User: I have a target and a nanobody to improve against it. The target is 5-carboxymethyl-2-hydroxymuconate isomerase from an Actinomycetes bacterium, possibly one domain of it.
Target sequence: MPHLTLEYTTNLVDFDVASALRRINQTVIDSGLFDEGDVKSRAVPLKEFLVGIKSEGRTFLHLTVAMSARGQGPESDMAKALGEVLVEALGSRRSYCTQACVEIVHVNTSTYVKRVLDRANV
Starting nanobody sequence: QVQLQESGGGLVQAGGSLRLSCAASERIDNFNSMGWFRQAPGREREFLAQIFRKFGNTYYAESVKDRTTISRDNAKNTVYLEMNNLNADDTGIYFCAAGKKGGRGKPEYFDYWGQGTQVTVSS

Predicted starting complex, target first:
Amino acid sequence: MPHLTLEYTTNLVDFDVASALRRINQTVIDSGLFDEGDVKSRAVPLKEFLVGIKSEGRTFLHLTVAMSARGQGPESDMAKALGEVLVEALGSRRSYCTQACVEIVHVNTSTYVKRVLDRANV
Amino acid sequence: QVQLQESGGGLVQAGGSLRLSCAASERIDNFNSMGWFRQAPGREREFLAQIFRKFGNTYYAESVKDRTTISRDNAKNTVYLEMNNLNADDTGIYFCAAGKKGGRGKPEYFDYWGQGTQVTVSS
Repeated sequence: MPHLTLEYTTNLVDFDVASALRRINQTVIDSGLFDEGDVKSRAVPLKEFLVGIKSEGRTFLHLTVAMSARGQGPESDMAKALGEVLVEALGSRRSYCTQACVEIVHVNTSTYVKRVLDRANV
Repeated sequence: QVQLQESGGGLVQAGGSLRLSCAASERIDNFNSMGWFRQAPGREREFLAQIFRKFGNTYYAESVKDRTTISRDNAKNTVYLEMNNLNADDTGIYFCAAGKKGGRGKPEYFDYWGQGTQVTVSS
């Protein structure tokens, strides 16, 4: 771990999801809190979504970072840095009001399993 | 052209302490991280410690973490390594390194290397 999930509304115009994931991963890796190869991100397009009770003119991004605890200081700094990455990824061409949100959640390490399987040699 | 210069090596008695300095030819804020490695005769280069610019956090090799401290002084463009309770296995050439991109604990994540300074621990 960490595991990062970027949920985004599909009414975002010209949103380069692949570029966003690269920038997100780079920011997490640059922190030095994790091994580079352990940082795993994914994007989930939201076709059906609602912000409040209005159906038009609203969009959002929600980045969830699931990680083992590192203390409030480093976690707060990570969340702030990732919030800036989301704003940069949205650029200046925004058609709608957009909310960019980042949340850190803690993984219970006693119930988390990772197995690393090397390339098979035969 | 980035240059890193280690100093503070030499002969140290077993049980003593090591205090190394690494002066950079440019601002150390230009790097994402700086770190220390060592190489004993006949062995591969071993990671010791790393300090990151973004959050100021540190990362240590498990074998030395309880007796090792890395720190930085931006005003002096210098990174320091302190290691206590030395033994003969700590003898080797100690290298300072700096990286522009993220990644931790492996030589491949560092773009610039010092020439190294010899540390010899007498028994």
Where does the nanobody sit, and how far can I trust the answers?

Model: In the model, it covers the target's helical Asp30 and Ser31, the loop from Gly32 to Asp35, and Glu36 just beyond, with Asp77 and Met78 alongside. Three of the binder's loops reach this site. Asn32 in CDR1 meets Asp30. Phe52, Phe55 and Asn57 in CDR2 cover Ser31, Gly32, Leu33, Asp77 and Met78. In CDR3, the backbone of Gly102 hydrogen-bonds to Asp30, Arg104 holds the loop, and Tyr109 hydrogen-bonds to Glu36. Numbers run sequentially along each chain, not by an antibody scheme. Structures and outcomes alike are a prediction model's opinion of the interface; nothing here was measured in a laboratory.

User: Start with CDR3. What about glutamate in place of Pro107?

Model: Pro107 has no steady contact with the target. This mutant is predicted to bind about as well as the starting design, which remains the current lead. Glu107 finds no steady partner either, so the swap of a rigid, uncharged residue for an acidic one probably goes largely unnoticed by the target.

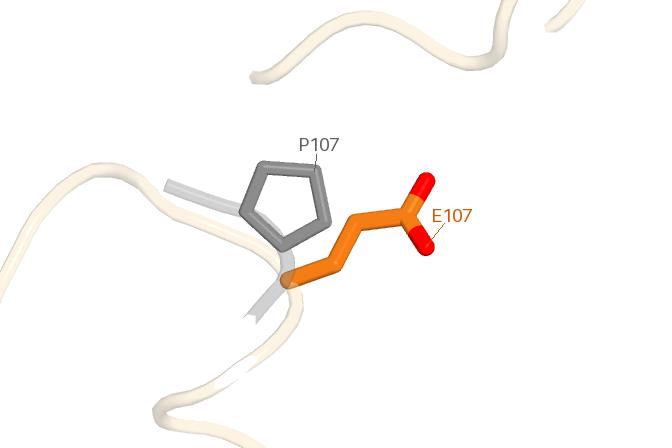
Glutamate in place of Pro107, old side chain gray and new one orange; target residues are shown in blue in these close-ups, but none is near enough to be drawn here. Only one of the repeated predictions is pictured each time, with dashes for its possible hydrogen bonds; only those that persist from model to model count as bonds in the text.

User: And tyrosine in place of Asn32, in CDR1?

Model: Asn32 lies against the target's Asp30 and its side chain hydrogen-bonds to that residue's backbone. With tyrosine, the modelled interface deteriorates sharply, and the lead is unchanged. The binder no longer has a reliable predicted placement, so no new contacts can be read. A bulky aromatic ring may simply suit the spot beside acidic Asp30 poorly.

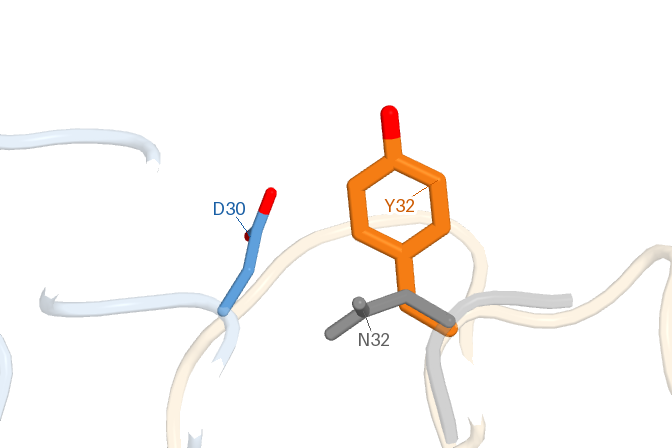
Tyrosine in place of Asn32, beside the target's Asp30.

User: Back in CDR3, how does lysine in place of Arg104 do?

Model: Arg104 is the busiest residue in the interface. Its side chain hydrogen-bonds to the backbone of the target's Gly32 and Leu33, lies against Phe34 and Asp35, and forms a salt bridge, a pairing of opposite charges, with Asp35. The lysine mutant falls far behind in the prediction, so arginine stays. The model gives no trustworthy pose. Lysine keeps the positive charge but has fewer hydrogen-bonding groups, which suggests that charge alone is not enough here.

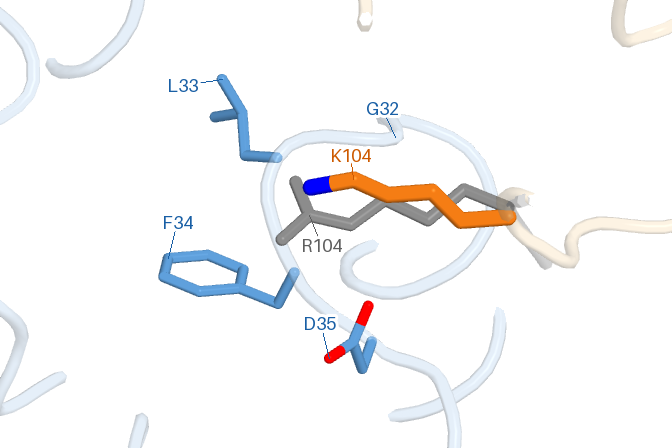
Lysine in place of Arg104, laid onto the earlier design's pose, with the target's Gly32, Leu33, Phe34 and Asp35.

User: What does tryptophan in place of Asn57 do, in CDR2?

Model: Asn57 uses its side chain to hydrogen-bond to the backbone of the target's Ser31, and it also touches Leu33. The tryptophan mutant is a much poorer predicted binder and is set aside. Its position on the target becomes too uncertain to interpret. Tryptophan is far larger than asparagine, so crowding is a plausible cause.

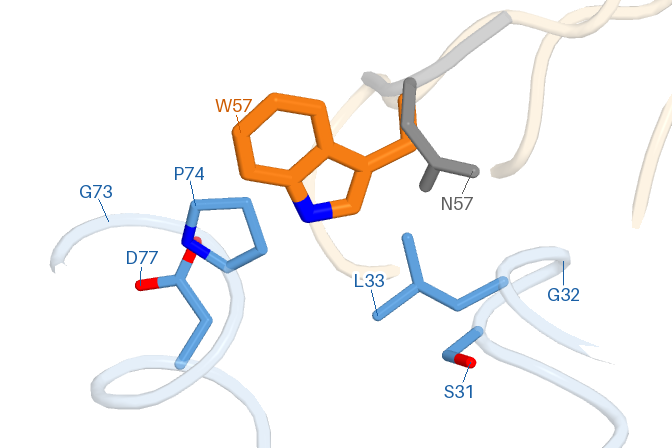
Tryptophan in place of Asn57, near the target's Ser31, Gly32, Leu33, Gly73, Pro74 and Asp77.

User: Suppose Arg104 becomes threonine instead?

Model: The same set of contacts is at stake: the backbone of the target's Gly32 and Leu33, plus Phe34 and the charged partner Asp35. Threonine is predicted to destabilize the complex severely, and the current lead keeps its arginine. No dependable pose emerges. Threonine is short and uncharged, so it likely cannot replace either the reach or the charge of arginine.

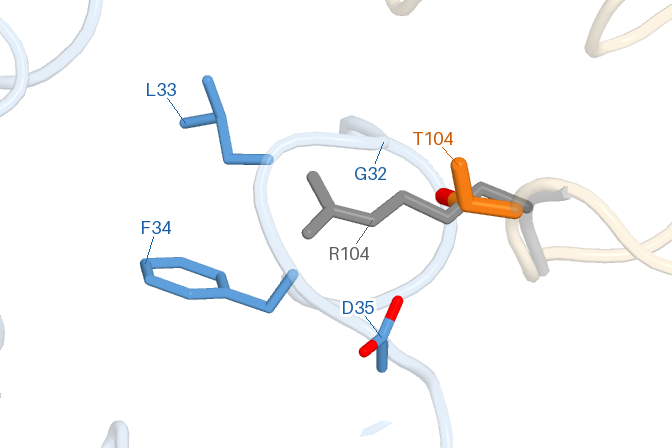
Threonine in place of Arg104, laid onto the earlier design's pose, with the target's Gly32, Leu33, Phe34 and Asp35.

User: Histidine in place of Arg104?

Model: Histidine would have to take over those hydrogen bonds and the salt bridge to the target's Asp35. It underperforms in silico by a wide margin, and the edit is dropped. Again the model cannot settle on a placement. Histidine is shorter than arginine and mostly uncharged at neutral pH, which probably makes it a weak partner for Asp35.

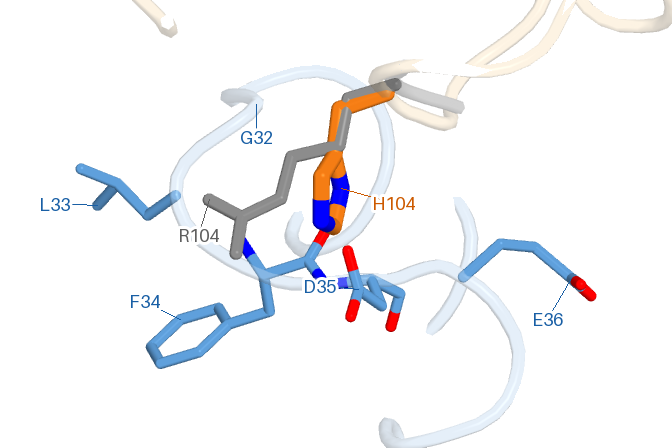
Histidine in place of Arg104, laid onto the earlier design's pose, with the target's Gly32, Leu33, Phe34, Asp35 and Glu36.

User: In CDR2, what about histidine in place of Phe52?

Model: Phe52 rests on the target's Ser31 and Gly32. The histidine mutant comes out behind in the prediction, though not as far behind as the arginine replacements, and the lead stands. His52 still touches Ser31 and Gly32, but contacts disappear nearby: Asn32 loses its hydrogen bond to Asp30, and Phe55 lets go of Ser31 and Leu33. Histidine is smaller and more polar than phenylalanine, and so perhaps a poorer cover for this surface.

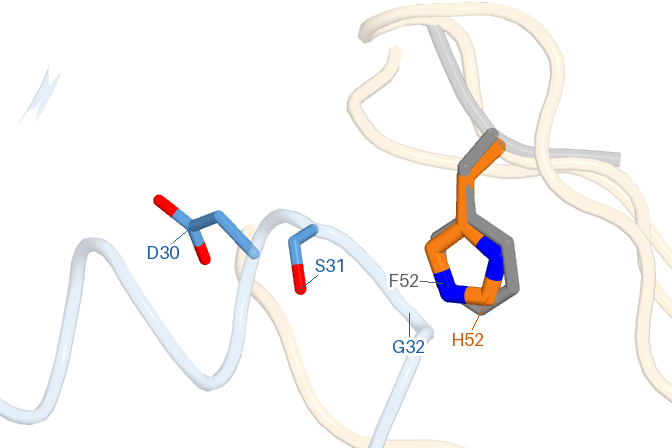
Histidine in place of Phe52, near the target's Asp30, Ser31 and Gly32.

User: Threonine in place of Lys101, in CDR3?

Model: Lys101 sits at the edge, making only marginal contact with the target's Gln26 and Asp30. The edit leaves the prediction essentially level, so it is not carried forward. Thr101 grazes the same two residues. Asn32 loses its hydrogen bond to Asp30 and Phe55 its contact with Leu33, yet the overall verdict hardly moves; the contacts don't explain why those losses cost so little.

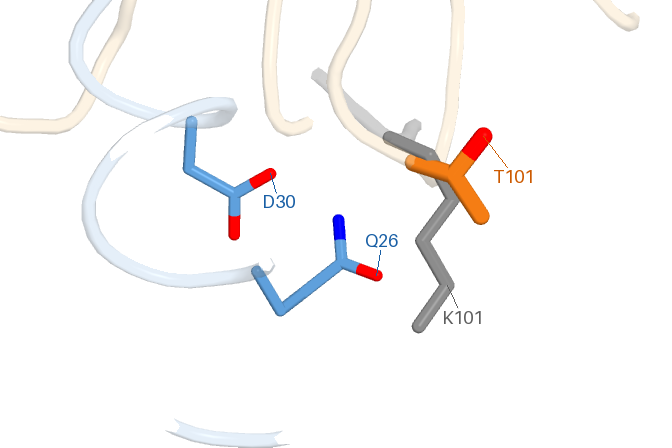
Threonine in place of Lys101, near the target's Gln26 and Asp30.

User: Could methionine in place of Arg104 work?

Model: Methionine is long and flexible but has no charge to offer the target's Asp35, and little to offer the backbone of Gly32 and Leu33. The modelled interface deteriorates badly, and Arg104 is retained. There is no reliable pose to inspect. Length without charge or strong hydrogen-bonding groups appears insufficient.

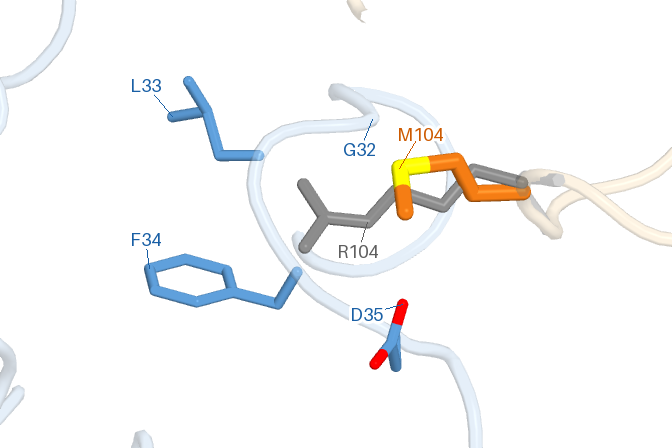
Methionine in place of Arg104, laid onto the earlier design's pose, with the target's Gly32, Leu33, Phe34 and Asp35.

User: What if Asn57 shrinks to glycine?

Model: That removes the side chain that hydrogen-bonds to the backbone of the target's Ser31 and touches Leu33. The mutant is roughly equal to the current lead in the prediction and doesn't replace it. Gly57 makes no steady contact, and Phe55 also loses Leu33. The asparagine's contacts therefore seem dispensable in this design, at least to the model.

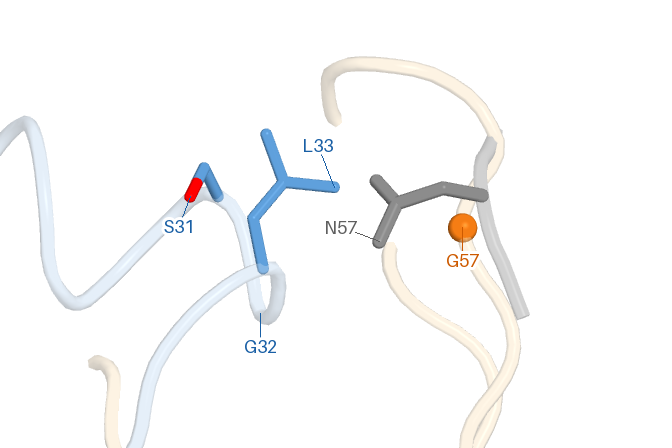
Glycine in place of Asn57, near the target's Ser31, Gly32 and Leu33.

User: Return to CDR1. How about histidine in place of Asn32?

Model: The contact in question is again the one with the target's Asp30, including the hydrogen bond to its backbone. Histidine makes a far poorer predicted binder, so Asn32 stays. The pose is once more too uncertain to read. Like tyrosine, histidine puts an aromatic ring beside Asp30, and it is mostly uncharged at neutral pH.

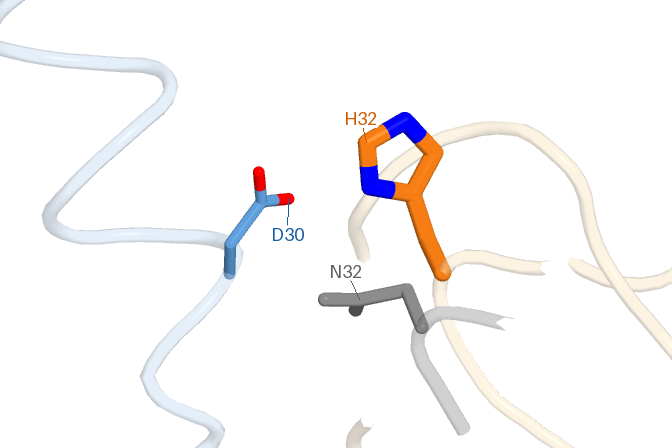
Histidine in place of Asn32, beside the target's Asp30.

User: And lysine in place of Asn32?

Model: Here the neutral side chain next to the target's Asp30 gives way to a positively charged one. The mutant far outperforms its parent in silico and becomes the current lead. Lys32 stays against Asp30 and forms a salt bridge with it. The asparagine's hydrogen bond is gone, as are Phe55's contact with Leu33 and the Gly102 backbone hydrogen bond to Asp30. The opposite charges probably more than make up for these.

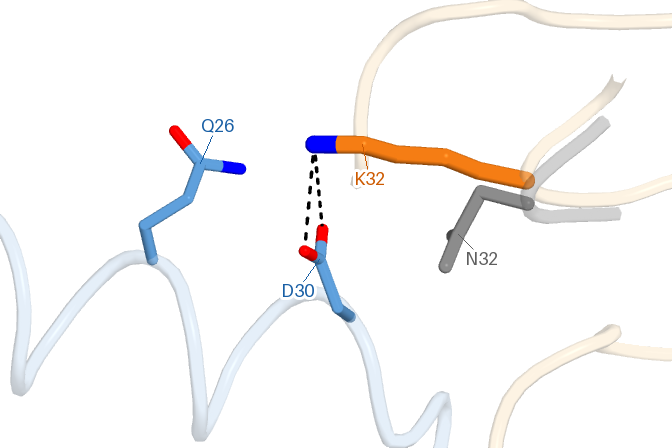
Lysine in place of Asn32, near the target's Gln26 and Asp30.

User: On that new lead, what does asparagine in place of Phe52 do?

Model: Phe52 still covers the target's Ser31 and Gly32. Asparagine is predicted to destabilize the complex strongly, and the edit is rejected. The model loses its confident placement. Asparagine is small, polar and not aromatic, so it likely covers this patch even less well than histidine.

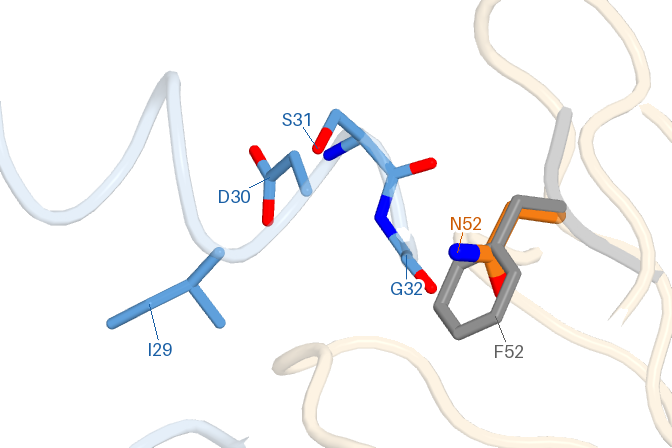
Asparagine in place of Phe52, laid onto the earlier design's pose, with the target's Ile29, Asp30, Ser31 and Gly32.

User: Leucine in place of Lys54, also in CDR2?

Model: Lys54 lies against the target's Asp30, with no salt bridge in the model. The leucine mutant comes out clearly ahead in the prediction and is the new current lead, now carrying Lys32 and Leu54. Leu54 touches Asp30 just as the lysine did, so the listed contacts don't explain the gain.

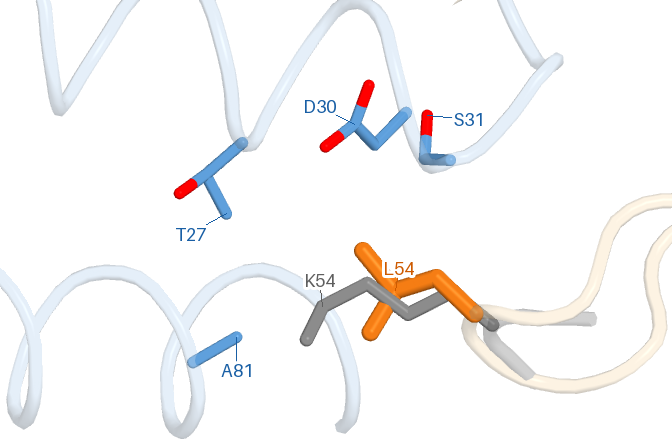
Leucine in place of Lys54, near the target's Thr27, Asp30, Ser31 and Ala81.

User: Does glutamate in place of Pro107 behave differently on this lead?

Model: Pro107 still has no steady contact with the target. The prediction is again about even, and proline is kept. Glu107 gains no steady contact, consistent with a position that the target scarcely senses.

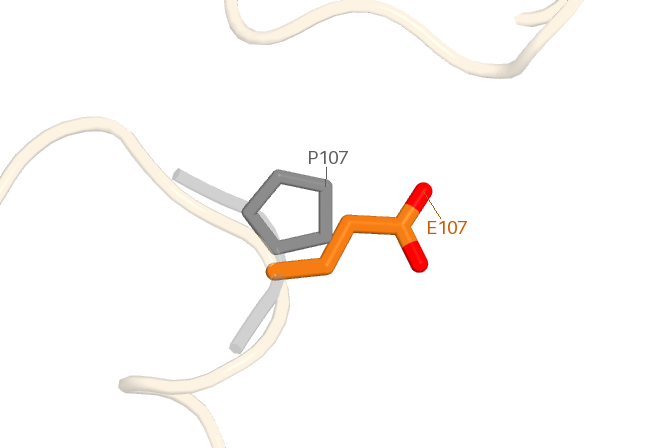
Glutamate in place of Pro107 on the updated lead, with no target residue near enough to be drawn.

User: Would arginine in place of Lys32 change anything?

Model: Lys32 has its salt bridge with the target's Asp30. Arginine performs about as well in silico, so lysine remains. Arg32 keeps the salt bridge and also touches Gln26, while Asn57 loses its contact with Leu33. Either positive charge seems to satisfy Asp30.

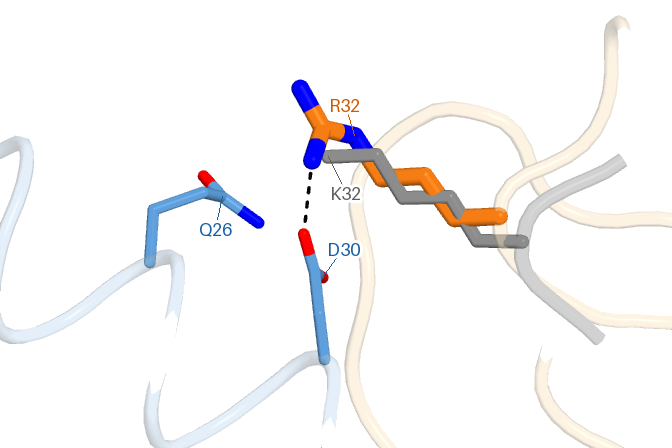
Arginine in place of Lys32, near the target's Gln26 and Asp30.

User: And leucine in place of Asn57?

Model: Asn57 has its side-chain hydrogen bond to the backbone of the target's Ser31 and its contact with Leu33. The leucine mutant is a poorer predicted binder, and the lead holds. Leu57 keeps Leu33 and adds Pro74, but cannot make the hydrogen bond. That loss may contribute, though glycine lost the same bond at no clear cost in the earlier design.

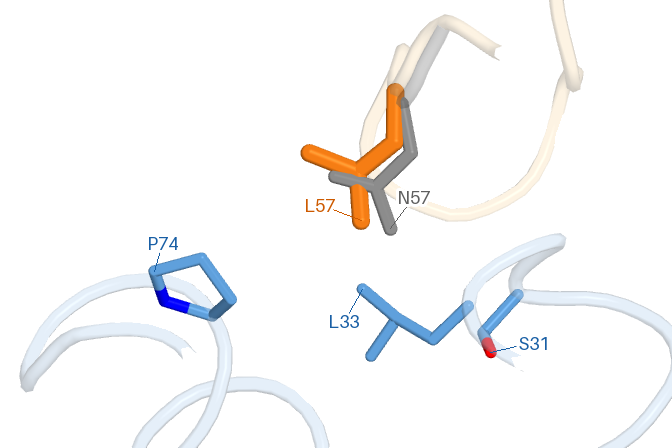
Leucine in place of Asn57, near the target's Ser31, Leu33 and Pro74.

User: Which design is best overall?

Model: The one with lysine in place of Asn32 and leucine in place of Lys54. It is a far better predicted binder than the starting nanobody.
Best design sequence: QVQLQESGGGLVQAGGSLRLSCAASERIDNFKSMGWFRQAPGREREFLAQIFRLFGNTYYAESVKDRTTISRDNAKNTVYLEMNNLNADDTGIYFCAAGKKGGRGKPEYFDYWGQGTQVTVSS

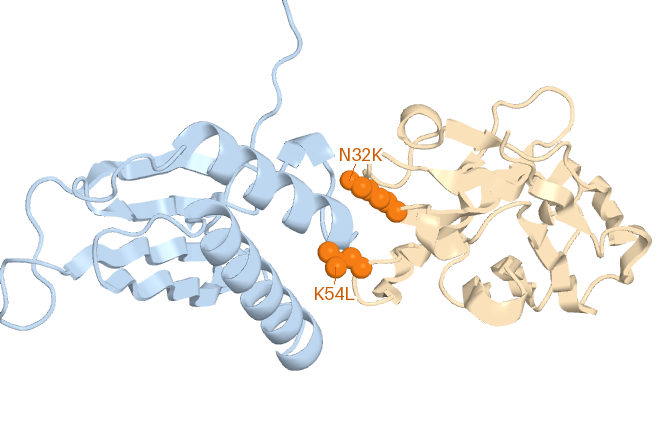
The whole complex, target pale blue and binder pale orange, with the side chains at positions 32 and 54 that differ from the start shown as orange spheres.

User: So what does this target want from a binder?

Model: The predictions favor a positive charge at binder position 32, facing the target's Asp30: lysine and arginine serve about equally, while tyrosine and histidine fare badly. Position 104 calls for arginine itself, which combines hydrogen bonds to the backbone of Gly32 and Leu33 with a salt bridge to Asp35; lysine, threonine, histidine and methionine all fail there in the model. Position 52 favors phenylalanine over Ser31 and Gly32, and smaller, more polar replacements are best avoided.

At position 54, leucine is preferred to lysine, for reasons the contacts leave open. Position 57 tolerates asparagine or, in the starting design, glycine, but larger tryptophan and leucine do worse. Positions 101 and 107 appear forgiving, on the few edits tried. Phe55, which lies against Ser31, Asp77, Met78 and Ala81 in the best design, and Tyr109, which hydrogen-bonds to Glu36, look worth keeping, but neither was varied, so their importance is untested even in the model.